# Refining a nanobody against a RelE/ParE family toxin

A tryptophan on a helix marks this site on a type II toxin-antitoxin system RelE/ParE family toxin from Bacteroidota. The site also takes in a strand and a second helix that mixes hydrophobic and charged side chains.

Target sequence: MANSTSFTSTLSSRAQKEITQAWGWYEERQQGLGDRFVKEIIARIHKIEQSPDRHPTRYRYYKETPVPVFPFLIIYRINKRKRTVRIVSIFHTSLNPRKKY

Starting nanobody: EVQLLESGGGLVQPGGSLRLSCAASGRTLIIKSMAWFRQAPGKERELVSEIRFGGKTNYADSVKGRFTISRDNSKNTLYLQMNSLKPEDTAVYYCNARTWSVRGDANYWGQGTLVTVSS

A model of the two together, with the target as the first chain:
């Protein structure tokens, strides 16, 4: 049975494209590295779903967390009423921070 | 959990065409690969074609040049265009999806759709 207290995640079209492009770049460098990248993202998203933000919601709606091993941030929003997580971007940390959102 | 629903099977004459569809629903967050398999009566299930993460495709030798796998991202649907069908293509066709999961890869199967190629 699925955990009824967990949040459920969706990916934005931006995040889907970013994951696919980065996966391809890593696979061209080393077979299997792109797969590791995607698995780290999935694992981090599952952690977000299991540990919803306990701090008060601020007027800023975005949260971020690093992807282990890889130079990316997961940028996301939480809807506590619907118990959903919207993954907005898988953002490379070397890019202009103003483009996170 | 991913649910897969095939459609588009039927009876067709040799040389004809069919287009199979597989609609994916449920937790489709990131799908590693999607594929078509088929199983003829009395035979083992065999890979027909797959489309991997990133878009690369693969085909069984027996269907190369006749079958085309594709995916419509807007409809979350996998297709198999089958042209120049032969009696040997008669089988139940199954949609398969593999996902990355925390406990390793997960495999999902549809219920199958029957394709019959006969005169």
């Amino acid at each position: 049975m699925a955990n009824s207290t967990s949040f459920t995640s969706t990916l934005s079209s931006r995040a889907q494209k970013e994951i696919t492009q980065a996966w391809g770049w890593y696979e061209e460098r080393q077979q299997g590295l792109g797969d590791r990248f995607v698995k780290e993202i999935i694992a981090r998203i599952h952690k977000i779903e299991q540990s919803p933000d306990r701090h008060p919601t601020r007027y800023r709606y975005y949260k971020e967390t690093p992807v282990p091993v890889f130079p990316f941030l997961i940028i996301y929003r939480i809807n506590k009423r619907k118990r959903t997580v919207r993954i907005v971007s898988i953002f490379h940390t070397s890019l202009n921070p103003r483009k996170k959102y | 959990e991913v649910q897969l629903l095939e459609s588009g099977g039927g009876l067709v004459q040799p040389g004809g065409s069919l287009r199979l569809s597989c609609a994916a629903s449920g937790r489709t967050l990131i799908i590693k690969s999607m594929a078509w398999f088929r199983q003829a009566p009395g035979k083992e299930r065999e890979l027909v074609s797959e489309i991997r993460f990133g878009g690369k495709t693969n085909y069984a030798d027996s269907v190369k040049g006749r079958f085309t796998i594709s995916r419509d991202n807007s409809k979350n649907t996998l297709y198999l265009q089958m042209n120049s069908l032969k009696p040997e293509d008669t089988a139940v066709y199954y949609c398969n999806a593999r996902t990355w999961s925390v406990r390793g890869d997960a495999n999902y199967w549809g219920q199958g759709t029957l394709v019959t190629v006969s005169s």

All structures and binding changes here are computed predictions, not experimental observations. Numbering runs sequentially along each chain, not by an antibody scheme.

Initially, CDR1 reaches the strand and second helix, CDR2 rests against target W23, and CDR3 lies along the second helix. Each step mutates the baseline, the best design so far. Mutated residues always belong to the nanobody, and their contact partners to the target.

## 1. W100V/V102K

In CDR3, W100 lies against target D35, V38, K39 and I42, and V102 against A43 and H46. The variant is predicted to bind far worse. No reliable pose emerges, possibly because valine cannot fill the ring's space, though the lysine may contribute.

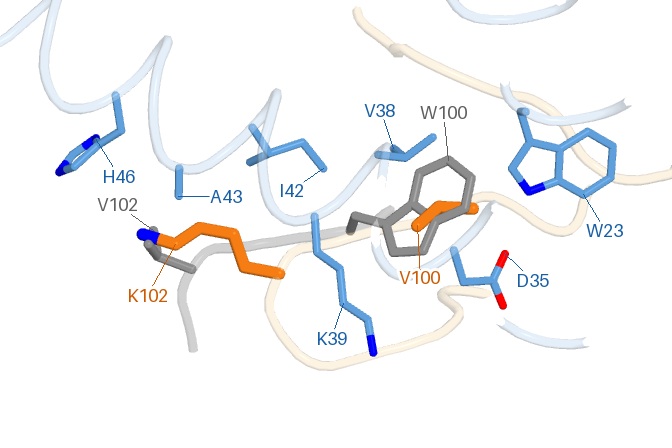
W100V/V102K near target D35, V38, I42 and H46, with old side chains gray, new ones orange and target residues blue. These views use one predicted model apiece and draw its polar contacts as dashes; the text follows the consensus of the predictions, so the two can differ.

## 2. R52K/S101R

Neither R52 in CDR2 nor S101 in CDR3 touches the target consistently. The pair outperforms in silico and becomes the baseline. K52 stays clear and R101 only grazes target K39, so contacts do not explain the gain.

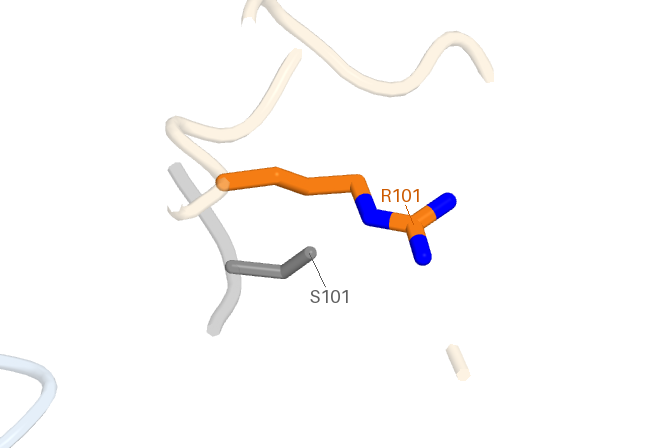
S101R, with no target residue near enough to draw.

## 3. K32H/W100P

K32 in CDR1 forms a salt bridge with target D35, which W100 also touches. This change is predicted to be severely damaging. The complex has no dependable pose, plausibly because a charge pair and a broad ring vanish together.

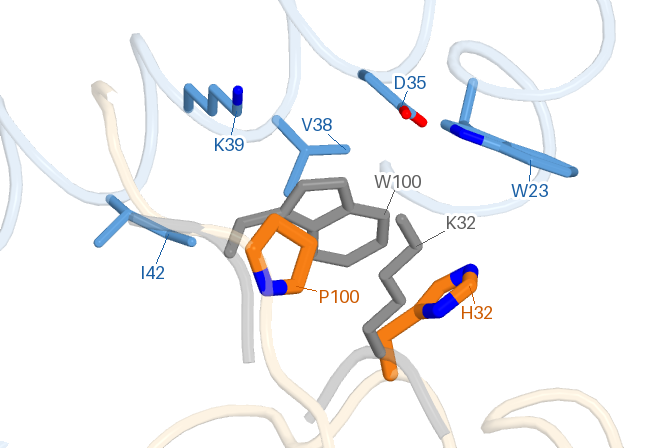
K32H/W100P laid onto the earlier design's pose, near target W23, D35 and K39.

## 4. I30T/F53L/V102I

I30 in CDR1 nestles against target L11, V38 and I42, F53 in CDR2 meets T20 and W23, and V102 brushes K39. The variant underperforms badly in silico. The pose shifts: T30 keeps only I42, I102 disengages, and L53 retains both partners. A polar threonine probably suits the hydrophobic patch poorly.

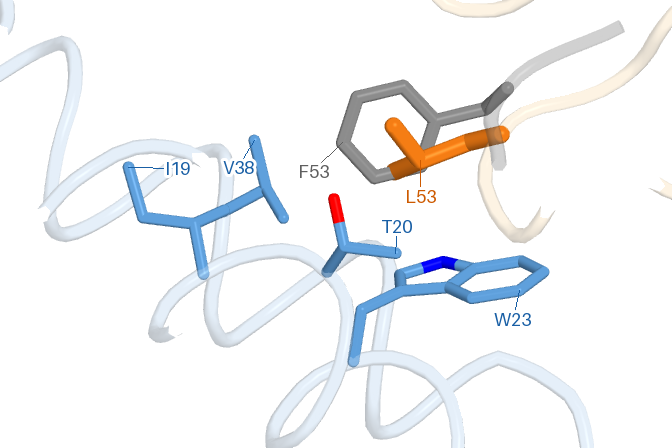
F53L beside target T20 and W23.

## 5. I30F/F53M

I30 occupies that hydrophobic patch, while F53 leans on target T20 and W23. Together the mutations are predicted to be damaging. F30 additionally reaches I19, I41 and I45, but M53 trades W23 for I19, and nanobody L29 and W100 lose I45 and I42, respectively. The new ring may crowd its neighbors.

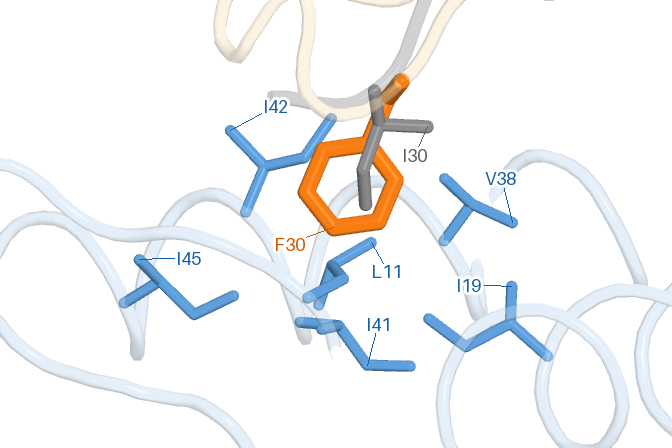
I30F among target L11, I19, V38, I41, I42 and I45.

## 6. R27N/F53V/R101K

R27 in CDR1 hydrogen-bonds to target H46 and pairs with E49; F53 contacts T20 and W23, and R101 skims K39. The variant is predicted to bind much worse. It finds no convincing pose, perhaps from losing both the salt bridge and bulk beside W23.

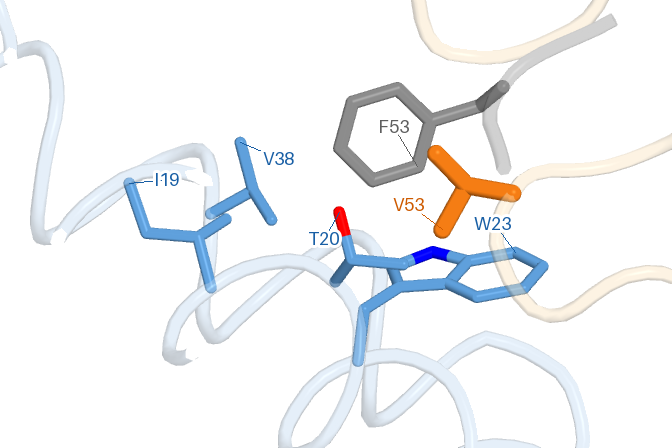
F53V near target I19, T20 and W23.

## 7. F53M/W100F

F53 rests on target T20 and W23, and W100 spans D35, V38, K39 and I42. The pair is predicted to be tolerated, with little change, so the baseline stands. Both replacements keep those partners and M53 adds I19, though CDR1 loses some contacts. A smaller aromatic ring apparently suffices at position 100.

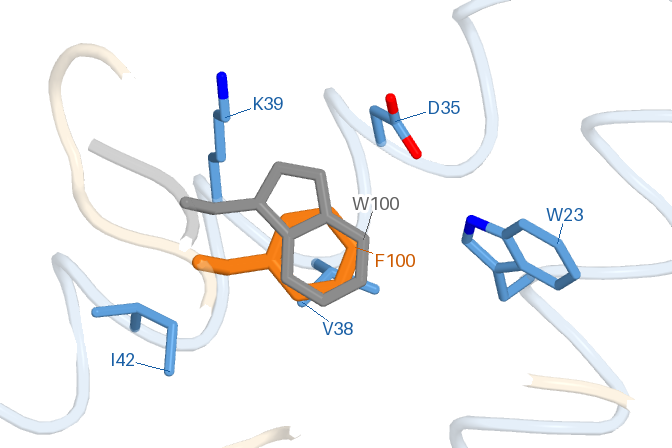
W100F against target D35, V38, K39 and I42.

## 8. I30G/K32P/V102P

I30 covers target L11, V38 and I42, K32 pairs with D35, and V102 grazes K39. In silico, the variant underperforms by a wide margin. No trustworthy pose remains; stripping hydrophobic bulk and charge from CDR1 is a likely cause.

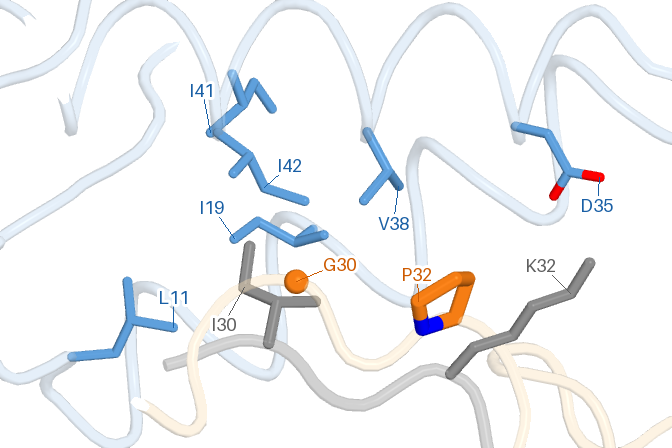
I30G/K32P near target L11, D35, V38 and I42.

## 9. L29Q/W100Y

L29 in CDR1 sits against target S9, T10, L11 and I45, while W100 covers the helix around V38. The variant is predicted to bind worse. Y100 gains a hydrogen bond to D35 and gives up I42, while Q29 has no lasting contact. Losing leucine's packing probably outweighs the new bond.

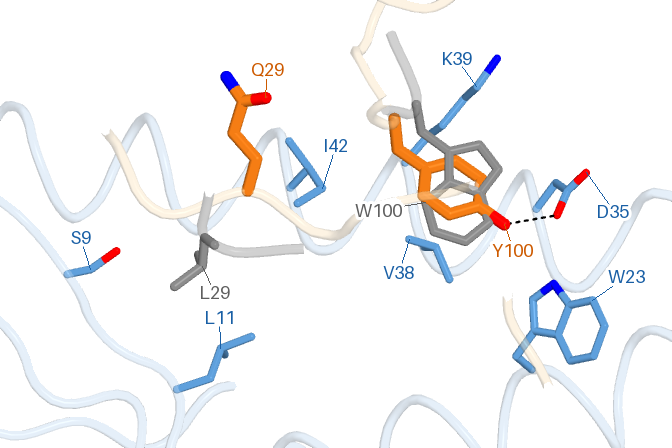
L29Q/W100Y with target S9, L11, D35 and V38.

## 10. G54T/R101I

G54 in CDR2 lightly touches target T20, as R101 does K39. These mutations are predicted to be damaging. T54 now meets W23 and I101 still grazes K39, leaving the decline unexplained by contacts.

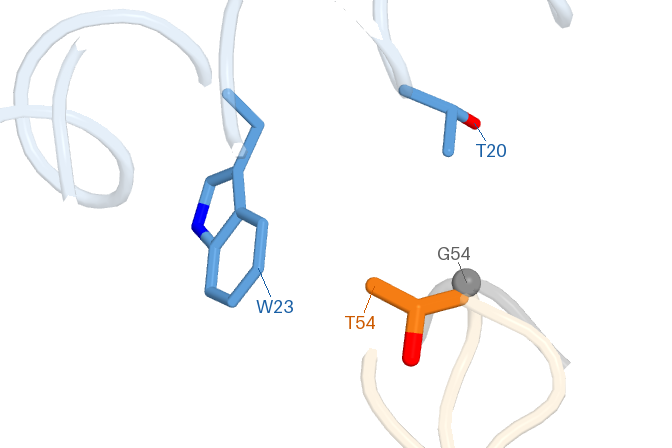
G54T beside target T20 and W23.

## 11. R27V/R101Y

R27 engages target H46 and E49, while R101 hardly reaches K39. The pair underperforms in silico. Neither new side chain holds a contact, and nanobody L29 loses T10. The missing polar interactions of R27 are a plausible cause.

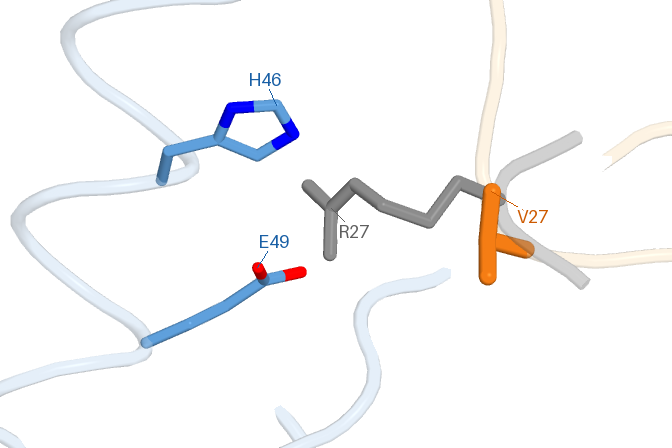
R27V near target H46 and E49.

## 12. G54N/R101K/G104R

G54 skims target T20, R101 skims K39, and G104 in CDR3 has no regular partner. The variant is predicted to bind worse. N54 rests on W23, while the other positions gain nothing. Contacts offer no explanation, although the loops may need glycine's flexibility.

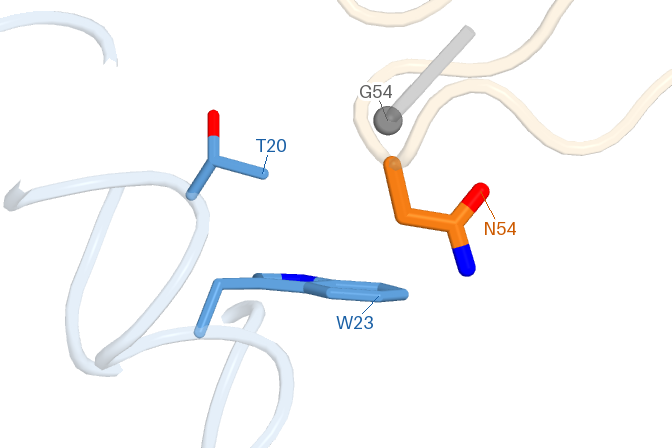
G54N next to target T20 and W23.

## 13. I30A/N107D

I30 contacts target L11, V38 and I42; N107 in CDR3 has no stable contact. The combination is predicted to be highly damaging. A30 only brushes I42, D107 stays unengaged, and nanobody L29 loses S9, T10 and I45. Bulk at position 30 may also help seat its neighbor.

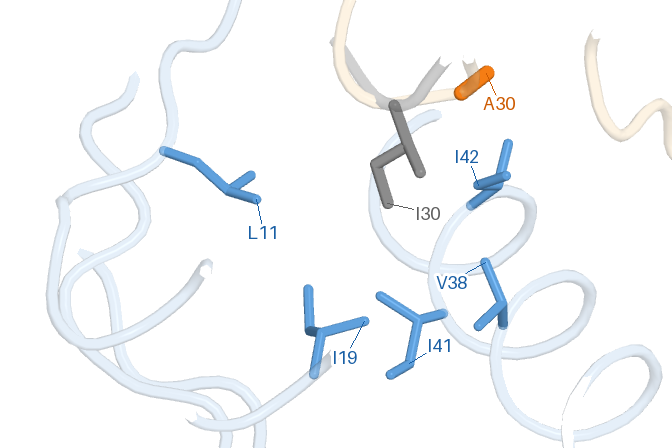
I30A facing target L11, V38 and I42.

## 14. I30G/F53L

I30 fills the patch around target V38, and F53 adjoins T20 and W23. This design underperforms heavily in silico. Its pose is unresolved, consistent with position 30 needing a hydrophobic side chain, although neither mutation is tested alone.

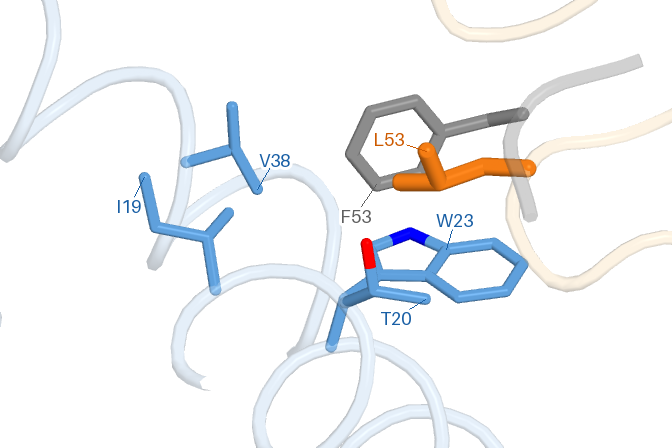
F53L near target I19, T20, W23 and V38.

## 15. L29F/G54D

L29 lies between the target's strand and I45, and G54 just reaches T20. The variant is predicted to bind worse. F29 merely grazes L11, and D54 grazes W23. A rigid ring may fit poorly where leucine sits, though aspartate could share the blame.

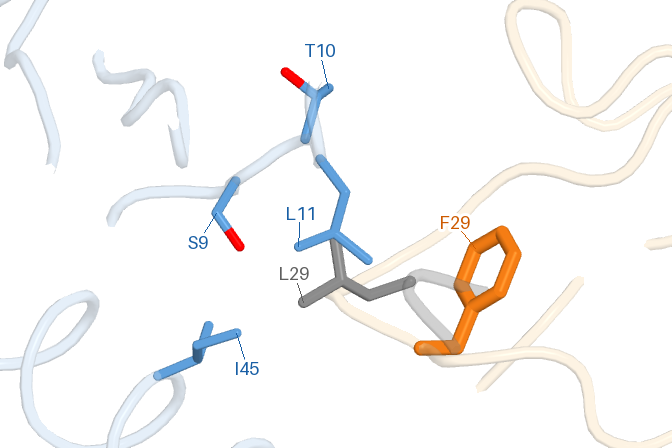
L29F beside target S9, T10, L11 and I45.

## 16. R27Q/L29H

R27 holds target H46 and E49, and L29 lines the strand. Replacing both is predicted to be very damaging. Q27 scarcely reaches T8, H29 disengages, and nanobody K32 and W100 both lose D35. Disturbing this end of CDR1 seems to affect distant contacts too.

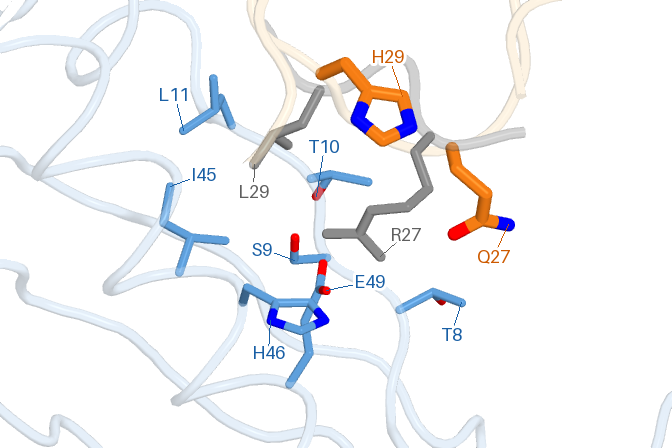
R27Q/L29H with target T8, L11, H46 and E49.

## 17. I30V/F53L/W100Y

I30 touches target L11, V38 and I42, F53 touches T20 and W23, and W100 covers the helix around V38. The variant is predicted to bind better and is carried forward.

V30 keeps V38 and I42, L53 keeps both partners, and nanobody L29 gains I42. Y100 hydrogen-bonds to W23 and D35, suggesting a benefit from pairing a ring with a hydroxyl. F53L and W100Y both appear in earlier losing variants, so a combination's result need not apply to each mutation.

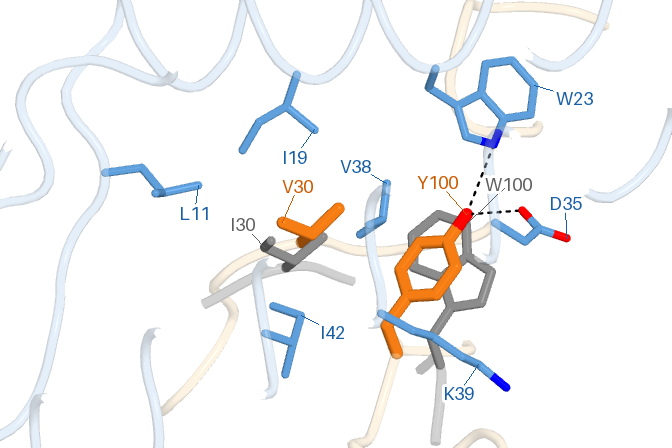
I30V/W100Y among target W23, D35, V38 and I42.

## 18. T28I/V102P

T28 in CDR1 lacks a consistent partner, and V102 now rests on target A43. The pair is predicted to be advantageous and joins the baseline. I28 remains unengaged, while P102 meets I42, A43 and H46. Proline may steady CDR3 against the helix; in step 8, the accompanying mutations could have masked this.

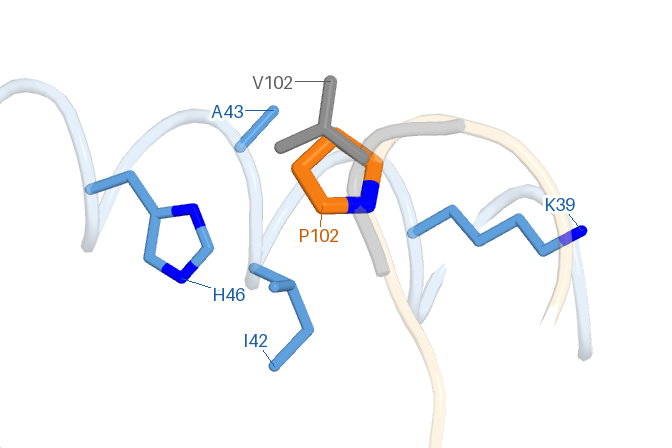
V102P against target I42, A43 and H46.

## 19. T99I/A106V

Neither T99 nor A106, both in CDR3, maintains a target contact. The variant outperforms in silico and is kept. The new side chains make no lasting contact either, but nanobody L29 gains T10 and L11, while the Y100 bond to W23 and a salt bridge from nanobody D105 to K39 disappear. These mixed changes do not explain the gain, which may reflect loop shape.

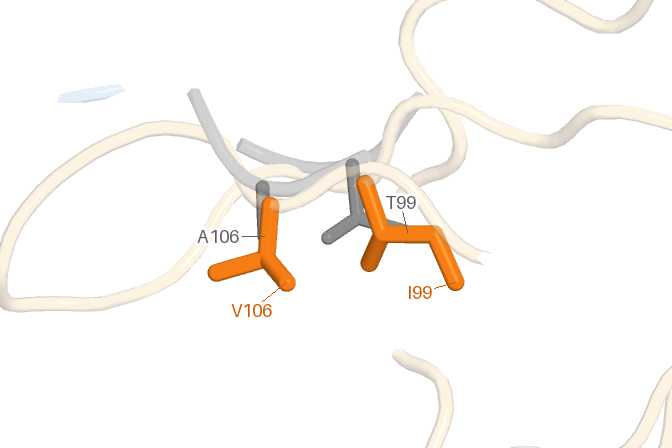
T99I/A106V, with no target residue close enough to show.

## What this target wants

The best design comes from step 19 and carries T28I/I30V/R52K/F53L/T99I/W100Y/S101R/V102P/A106V. It is predicted to bind far better than the start, with a confidently modelled interface.

Final nanobody: EVQLLESGGGLVQPGGSLRLSCAASGRILVIKSMAWFRQAPGKERELVSEIKLGGKTNYADSVKGRFTISRDNSKNTLYLQMNSLKPEDTAVYYCNARIYRPRGDVNYWGQGTLVTVSS

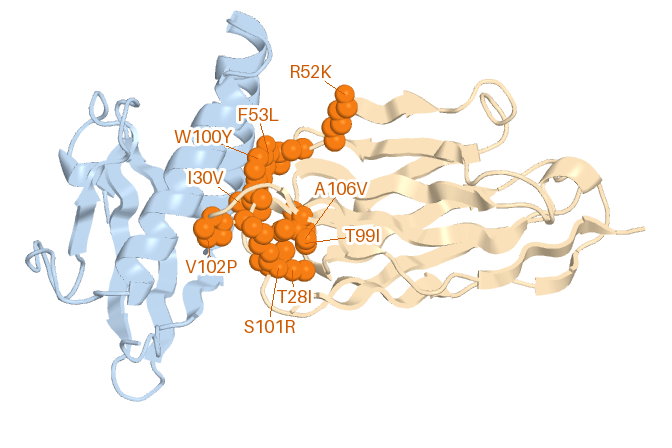
The final complex, with the target pale blue, the nanobody pale orange and side chains that differ from the start as orange spheres.

The predictions favor a hydrophobic center in CDR1: leucine at 29 against the target's strand and I45, and valine or isoleucine at 30 against V38 and I42. Nanobody position 100 suits an aromatic ring, with tyrosine adding a hydrogen bond to target D35. Position 53 accepts leucine, phenylalanine or methionine beside target W23, and proline at 102 fits against I42 and H46.

At the edges, the predictions favor keeping nanobody K32, paired with target D35, and R27, which ends up hydrogen-bonded to T8 instead of engaging H46 and E49. They disfavor polar or aromatic residues at 29, tiny, polar or bulky ones at 30, losing the ring at 100, and replacing G54. Because every step combines mutations, these preferences remain inferences.